Student: The target is a thioesterase from Planctomycetia: MGFEVQPGGVGEAHIELKCGSHLHNPMHRVHGGAIAALADAAMGIAFGRTLLDDEDFSTIEMKVNFLRPVKDGVITAEAKVLERGLRIGFVECTIRNARGKRVATGSCTCTVISN

The starting nanobody, numbered sequentially, is: QVQLVESGGGLVQAGGSLRLSCAASGNIYSINVMGWYRQTPGSQRELVATIFIGIPSDAGNTNYVDSVKGRFTISGDNAKNTVYLQMSSLKPEDTAVYYCNLKTPKYYEGGSYDYWGQGTQVTVSS

In silico complex, binder last:
Amino acid sequence: MGFEVQPGGVGEAHIELKCGSHLHNPMHRVHGGAIAALADAAMGIAFGRTLLDDEDFSTIEMKVNFLRPVKDGVITAEAKVLERGLRIGFVECTIRNARGKRVATGSCTCTVISN
Amino acid sequence: QVQLVESGGGLVQAGGSLRLSCAASGNIYSINVMGWYRQTPGSQRELVATIFIGIPSDAGNTNYVDSVKGRFTISGDNAKNTVYLQMSSLKPEDTAVYYCNLKTPKYYEGGSYDYWGQGTQVTVSS
Repeated sequence: MGFEVQPGGVGEAHIELKCGSHLHNPMHRVHGGAIAALADAAMGIAFGRTLLDDEDFSTIEMKVNFLRPVKDGVITAEAKVLERGLRIGFVECTIRNARGKRVATGSCTCTVISN
Repeated sequence: QVQLVESGGGLVQAGGSLRLSCAASGNIYSINVMGWYRQTPGSQRELVATIFIGIPSDAGNTNYVDSVKGRFTISGDNAKNTVYLQMSSLKPEDTAVYYCNLKTPKYYEGGSYDYWGQGTQVTVSS
């Protein structure tokens, strides 16, 4: 998919995706599946960065809102963990285009798996 | 990187109370587990109590070894990066060196870090 993951803090993620024709649907727009995959990756990395030793996680539920079409250029996902309890977490994500306009939002619920 | 300073130990008669404090300083992540362990000469360190500190950073889930349930309470003050162990109904078998512990997320450094204080002596006389 071409996700460029940047360094980030605990509970945060910043991922860039260069969009081109390889991601287009028949209407010459970036497919919603690619945008959803970017949101999922960003939220998963943000939550993974909160894990203690011998922990893993799974995503229970995810929602993505598609707000603006994307044709080309770089889009950027910013994810932030809003809740990290012992067993359950909640993560938000915003995806923006190169002009800073919100093209999608996402949220997810994650569960912590202890070994 | 992280330093832990215990205080509040000392000598107390059986049935008495003490309050231990552990102040954490340095690069403290918002998610961590803090806790208390104790050790007598010739034995391994024993878990006493832990508190999970998550997002938001309110005092979170606690865990206790059975022998101290109902007598000891762990709590946190996130504004001071400090955890407390309120010890009540103390028994001679609670005599030990008490160590503060902090575990961090492993992301930045390739593994979780266990940080330990130098310990504080608790002596319970009969």

Tutor: All structures and binding outcomes here are computed predictions, and none has been measured.

Student: What happens with Pro56Ser and Ser112Asp in the nanobody?

Tutor: Pro56 in CDR2 grazes the target's Leu82 and Glu83, while Ser112 in CDR3 has no stable contact. The candidate ranks far worse than the start, with no reliable pose. Proline's rigidity may support the loop, but either substitution could be responsible.

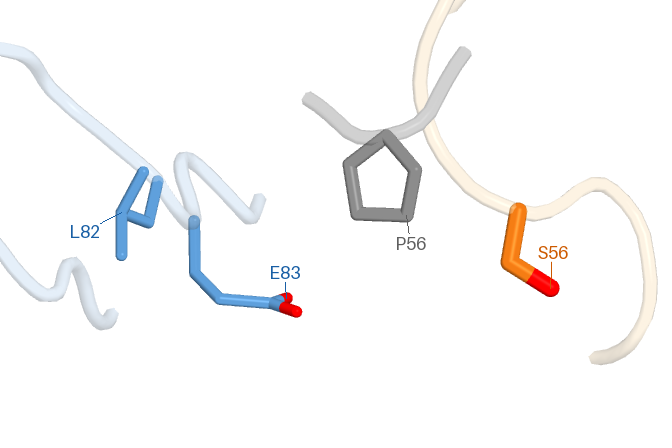
Pro56Ser beside target Leu82 and Glu83, with the old side chain gray, the new one orange and target residues blue. These views use one predicted model apiece and draw its polar contacts as dashes; the text follows the consensus of the predictions, so the two can differ.

Student: And Lys106Glu with Tyr108Leu, both in CDR3?

Tutor: Lys106 lies against the target's Asp53 and forms a backbone-to-backbone hydrogen bond with its Leu51; Tyr108 has no steady partner. Predicted binding is much weaker, and the pose is uncertain. Glutamate might be repelled by Asp53.

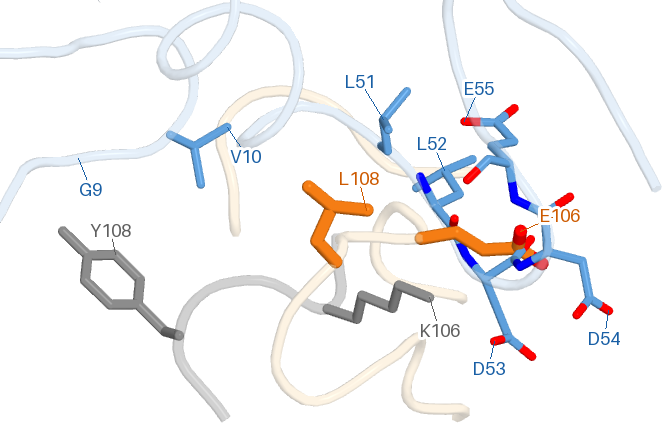
Lys106Glu and Tyr108Leu with target Val10, Leu51 and Asp53.

Student: What if Tyr108Leu comes with Tyr29Ser instead?

Tutor: Tyr29 in CDR1 rests on the target's Val10. The modelled interface improves, making this the running best. Ser29 only brushes Val10, but Leu108 now packs there, plausibly a good aliphatic match. Neither substitution earns sole credit, though Lys106Glu now looks the likelier culprit in the previous candidate.

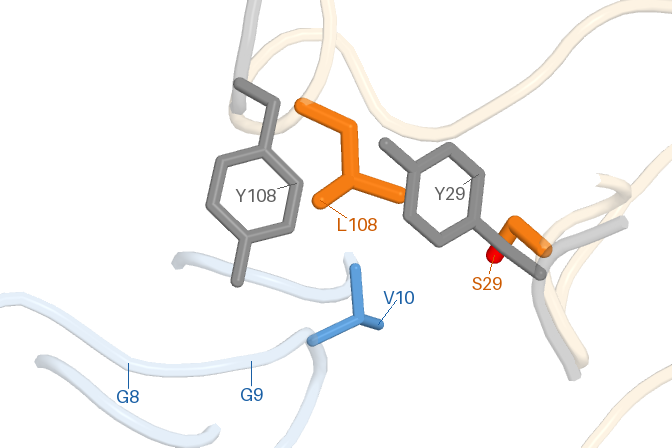
Tyr108Leu and Tyr29Ser near target Gly8, Gly9 and Val10.

Student: On that background, how do Ile55Leu and Tyr113Glu fare?

Tutor: Ile55 in CDR2 lies along the target's strand at Val81, Glu83 and Arg84, bonding backbone to backbone with Arg84. Tyr113 in CDR3 touches and hydrogen-bonds to target Asp53. Predicted affinity falls sharply, with no dependable pose. Leucine may fit the strand differently, and glutamate could repel Asp53.

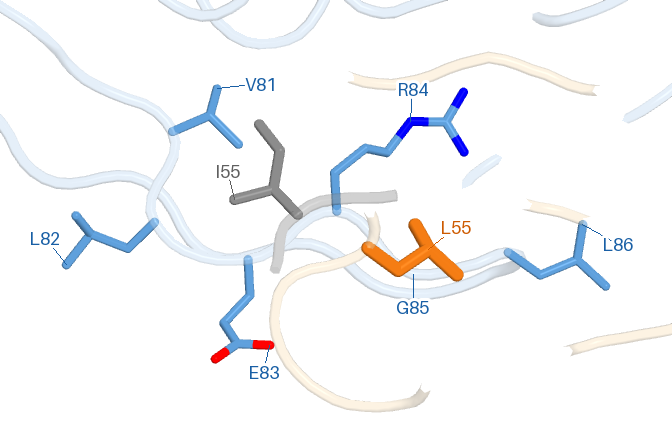
Ile55Leu beside the target's Val81 to Leu86.

Student: What about Pro56Lys with Tyr107Phe?

Tutor: Pro56 skims target Leu82 and Glu83. Tyr107 in CDR3 packs against the target's Gly8 and Arg49, hydrogen-bonding to Arg49 and the Gly8 backbone. This ranks far worse and cannot be placed confidently. Phenylalanine lacks the hydroxyl that probably makes those bonds, although losing proline may also matter.

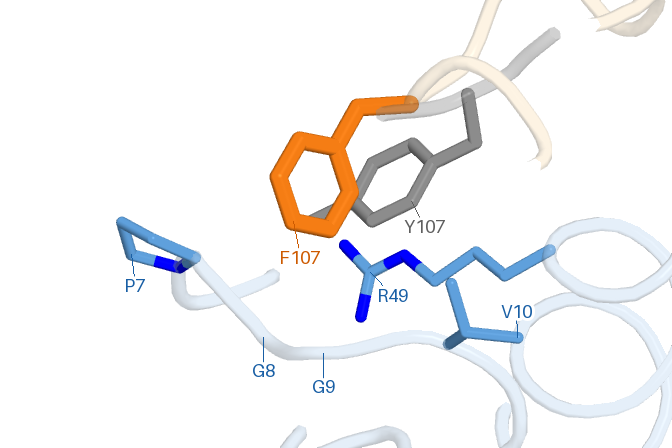
Tyr107Phe with target Gly8 and Arg49.

Student: And Lys103Ile with Tyr113Phe?

Tutor: Lys103 in CDR3 just reaches target Leu52, and Tyr113 bonds to target Asp53. The pair is predicted to be severely damaging, leaving the pose unresolved. Phenylalanine cannot donate a side-chain hydrogen bond to aspartate, which is one possible cause.

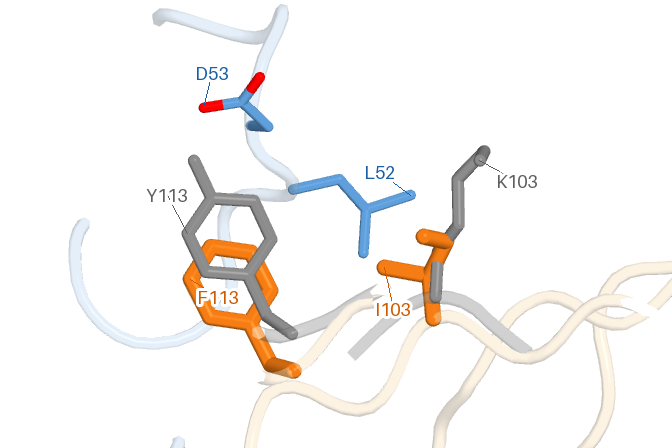
Tyr113Phe and Lys103Ile near target Leu52 and Asp53.

Student: Suppose Ile55Leu is paired with Pro105Gly?

Tutor: Ile55 holds the target's strand, while Pro105 in CDR3 nestles against its Val10, Thr50 and Leu52. The modelled interface deteriorates greatly, and no convincing pose emerges. Glycine removes a nonpolar ring and may loosen the loop, but Ile55Leu is also suspect.

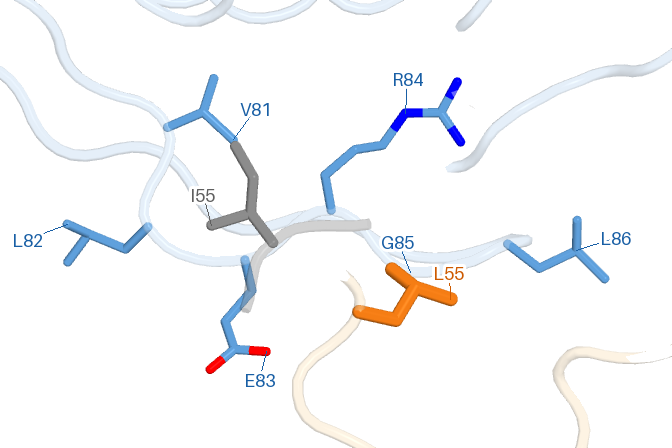
Ile55Leu alongside target Val81, Glu83 and Arg84.

Student: How about Ile31Gly and Ile55Met?

Tutor: Ile31 in CDR1 contacts target Val10, Thr50 and Arg84, and Ile55 also meets Arg84. Predicted binding weakens greatly, without a trustworthy pose. Both positions lose beta-branching, perhaps costing packing and backbone stiffness.

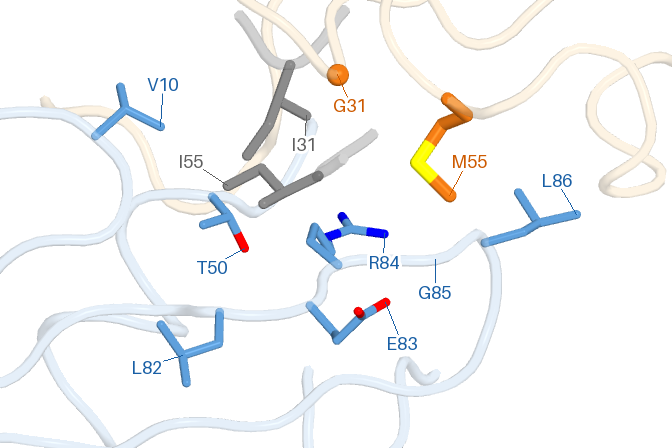
Ile55Met and Ile31Gly with target Val10, Thr50 and Arg84.

Student: What comes of Phe52Arg with Leu108Tyr, which restores that tyrosine?

Tutor: Phe52 in CDR2 covers the target's Arg84, Gly85 and Leu86; Leu108 sits on its Val10. The candidate ranks far worse, and the pose shifts. Arg52 hydrogen-bonds to the target's Thr50 backbone but lies against the likewise positive Arg84, which probably repels it. Tyr108 has no steady contact, and Ile55 loses its backbone bond.

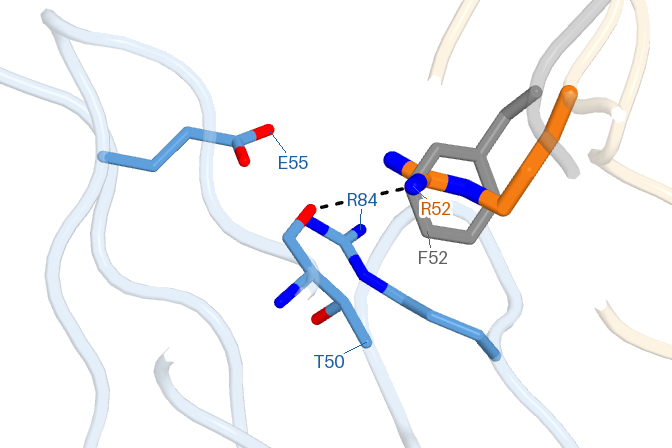
Phe52Arg with target Thr50, Glu55 and Arg84.

Student: And Ile31Val with Ser112Arg?

Tutor: Ile31 touches target Val10, Thr50 and Arg84, whereas Ser112 has no regular partner. Predicted affinity rises, and this becomes the running best. Val31 keeps Val10 and Thr50 but leaves Arg84, and Arg112 makes no stable contact. The contacts do not explain the gain or show which substitution supplies it.

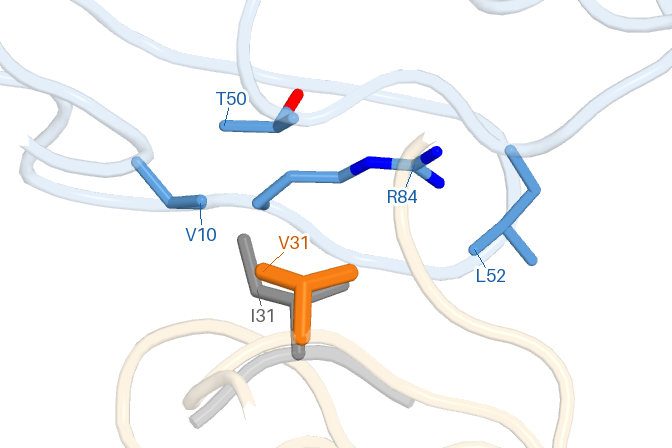
Ile31Val with target Val10, Thr50 and Arg84.

Student: Carrying both forward, what do Pro105Leu and Tyr107Glu do?

Tutor: Pro105 meets target Val10, Thr50 and Leu52, and Tyr107 bonds to target Gly8 and Arg49. Predicted binding is far weaker, with no credible pose. Glutamate could in principle pair with Arg49, but the two substitutions discard rings that may provide the fit.

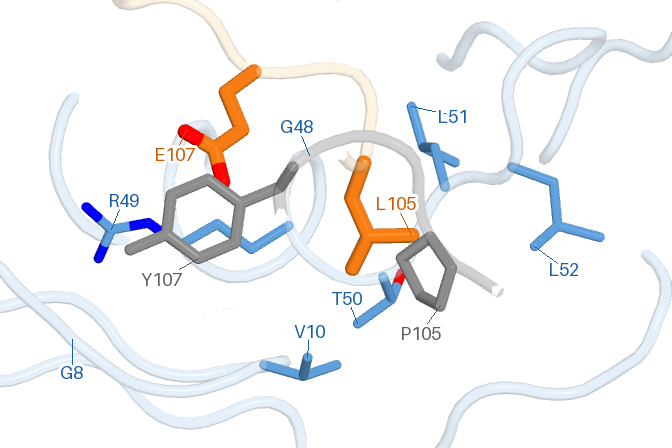
Pro105Leu and Tyr107Glu near target Gly8, Val10, Arg49 and Thr50.

Student: What about Gly54Asn and Pro56Asn in CDR2?

Tutor: Gly54 lightly touches target Arg84, as Pro56 does Leu82 and Glu83. The modelled interface deteriorates badly, and placement is uncertain. Flanking Ile55, glycine and proline may set the loop's shape despite their slight contact.

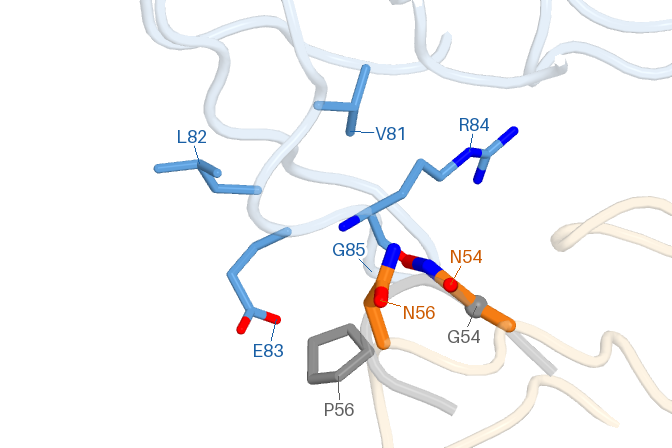
Pro56Asn and Gly54Asn beside the target's Val81 to Gly85.

Student: And Phe52Pro with Tyr113Gly?

Tutor: Phe52 lies over target Arg84 to Leu86, and Tyr113 engages target Asp53. This ranks far below the running best, lacking a reliable pose. Removing both aromatic rings likely costs packing, and proline could distort CDR2.

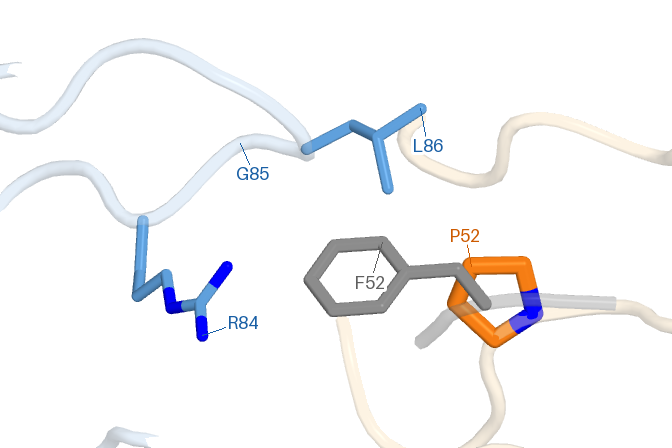
Phe52Pro with target Arg84, Gly85 and Leu86.

Student: How do Gly54Leu and Ala59Leu fare?

Tutor: Gly54 grazes target Arg84; Ala59, also in CDR2, has no steady contact. Predicted affinity drops steeply, and no pose is convincing. The loop may need glycine's backbone freedom or lack room for leucine.

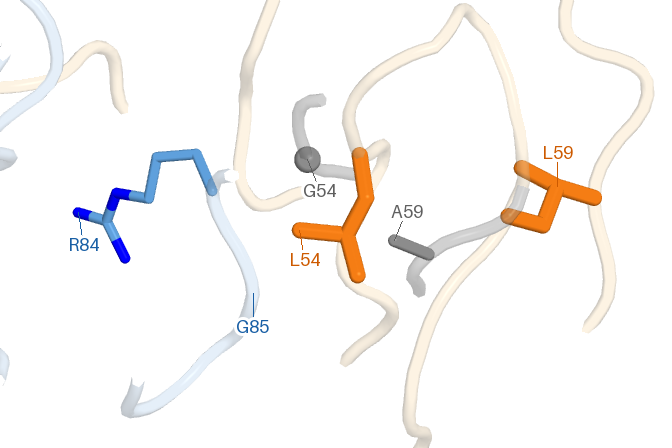
Gly54Leu and Ala59Leu near target Arg84 and Gly85.

Student: What about two isomer swaps, Ile55Leu and Leu108Ile?

Tutor: Ile55 now contacts target Val81, Leu82 and Arg84, with its backbone bond intact, and Leu108 touches target Val10. Together the swaps are predicted to be highly damaging. The pose shifts: Leu55 moves to target Val10 and Gly11, Ile108 meets target Gly9, Val10 and Arg49, and Phe52 leaves target Gly85 and Leu86. Branching seems to matter even at equal size.

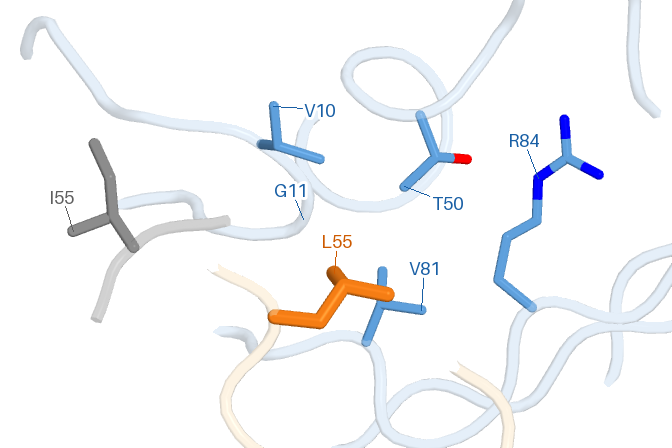
Ile55Leu with target Val10, Gly11, Val81 and Arg84.

Student: And Ile55Leu with Pro56Leu?

Tutor: Ile55 has those same strand contacts, and Pro56 skims target Leu82 and Glu83. The candidate ranks far worse. Yet Leu55 keeps target Val81, Arg84 and the backbone bond, losing only Leu82; Leu56 grazes what proline did, and Val31 gains target Arg84. Such small differences do not explain so large a fall.

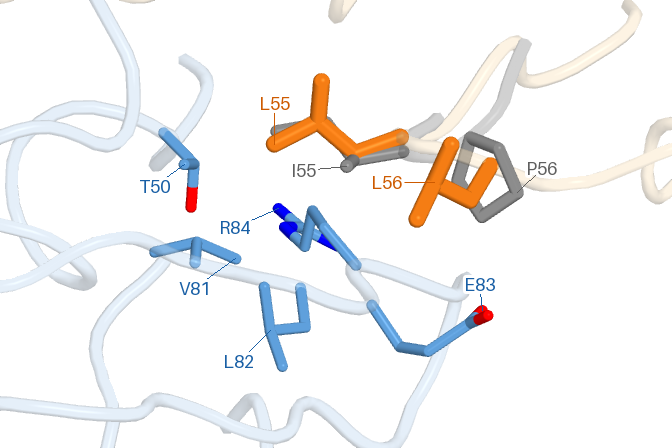
Ile55Leu and Pro56Leu beside the target's Val81 to Arg84.

Student: Which design is best overall?

Tutor: The one carrying Tyr29Ser, Ile31Val, Tyr108Leu and Ser112Arg. It ranks better than the start, with moderate confidence in its modelled interface: QVQLVESGGGLVQAGGSLRLSCAASGNISSVNVMGWYRQTPGSQRELVATIFIGIPSDAGNTNYVDSVKGRFTISGDNAKNTVYLQMSSLKPEDTAVYYCNLKTPKYLEGGRYDYWGQGTQVTVSS

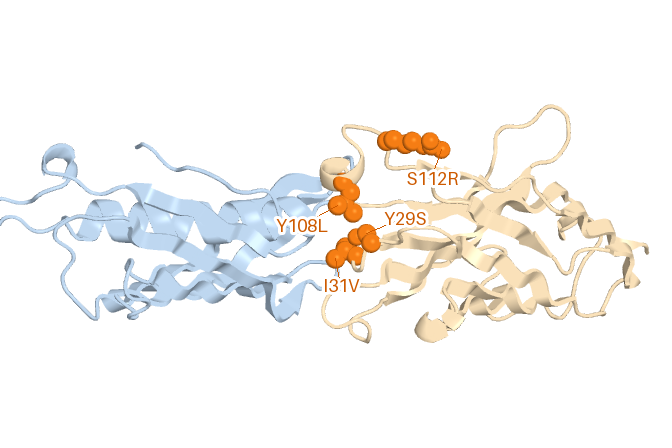
The final complex, with the target pale blue, the binder pale orange and side chains that differ from the start as orange spheres.

Student: So what does this target want from a binder?

Tutor: The predictions favor nonpolar packing around the target's Val10, Thr50 and Leu52, supplied by the binder's Val31, Pro105 and Leu108. At the target's Val81 to Leu86, they favor beta-branched Ile55 with its backbone bond and aromatic Phe52, with framework Asn61 touching Leu86. The binder's Tyr107 and Tyr113 offer hydrogen bonds to target Gly8, Arg49 and Asp53, and its Lys106 bonds through the backbone to target Leu51.

The predictions argue against acidic side chains near target Asp53, arginine at binder position 52, losing either tyrosine's hydroxyl, and replacing the binder's Gly54, Ile55, Pro56 or Pro105. Because the substitutions all come in pairs, each preference remains an inference.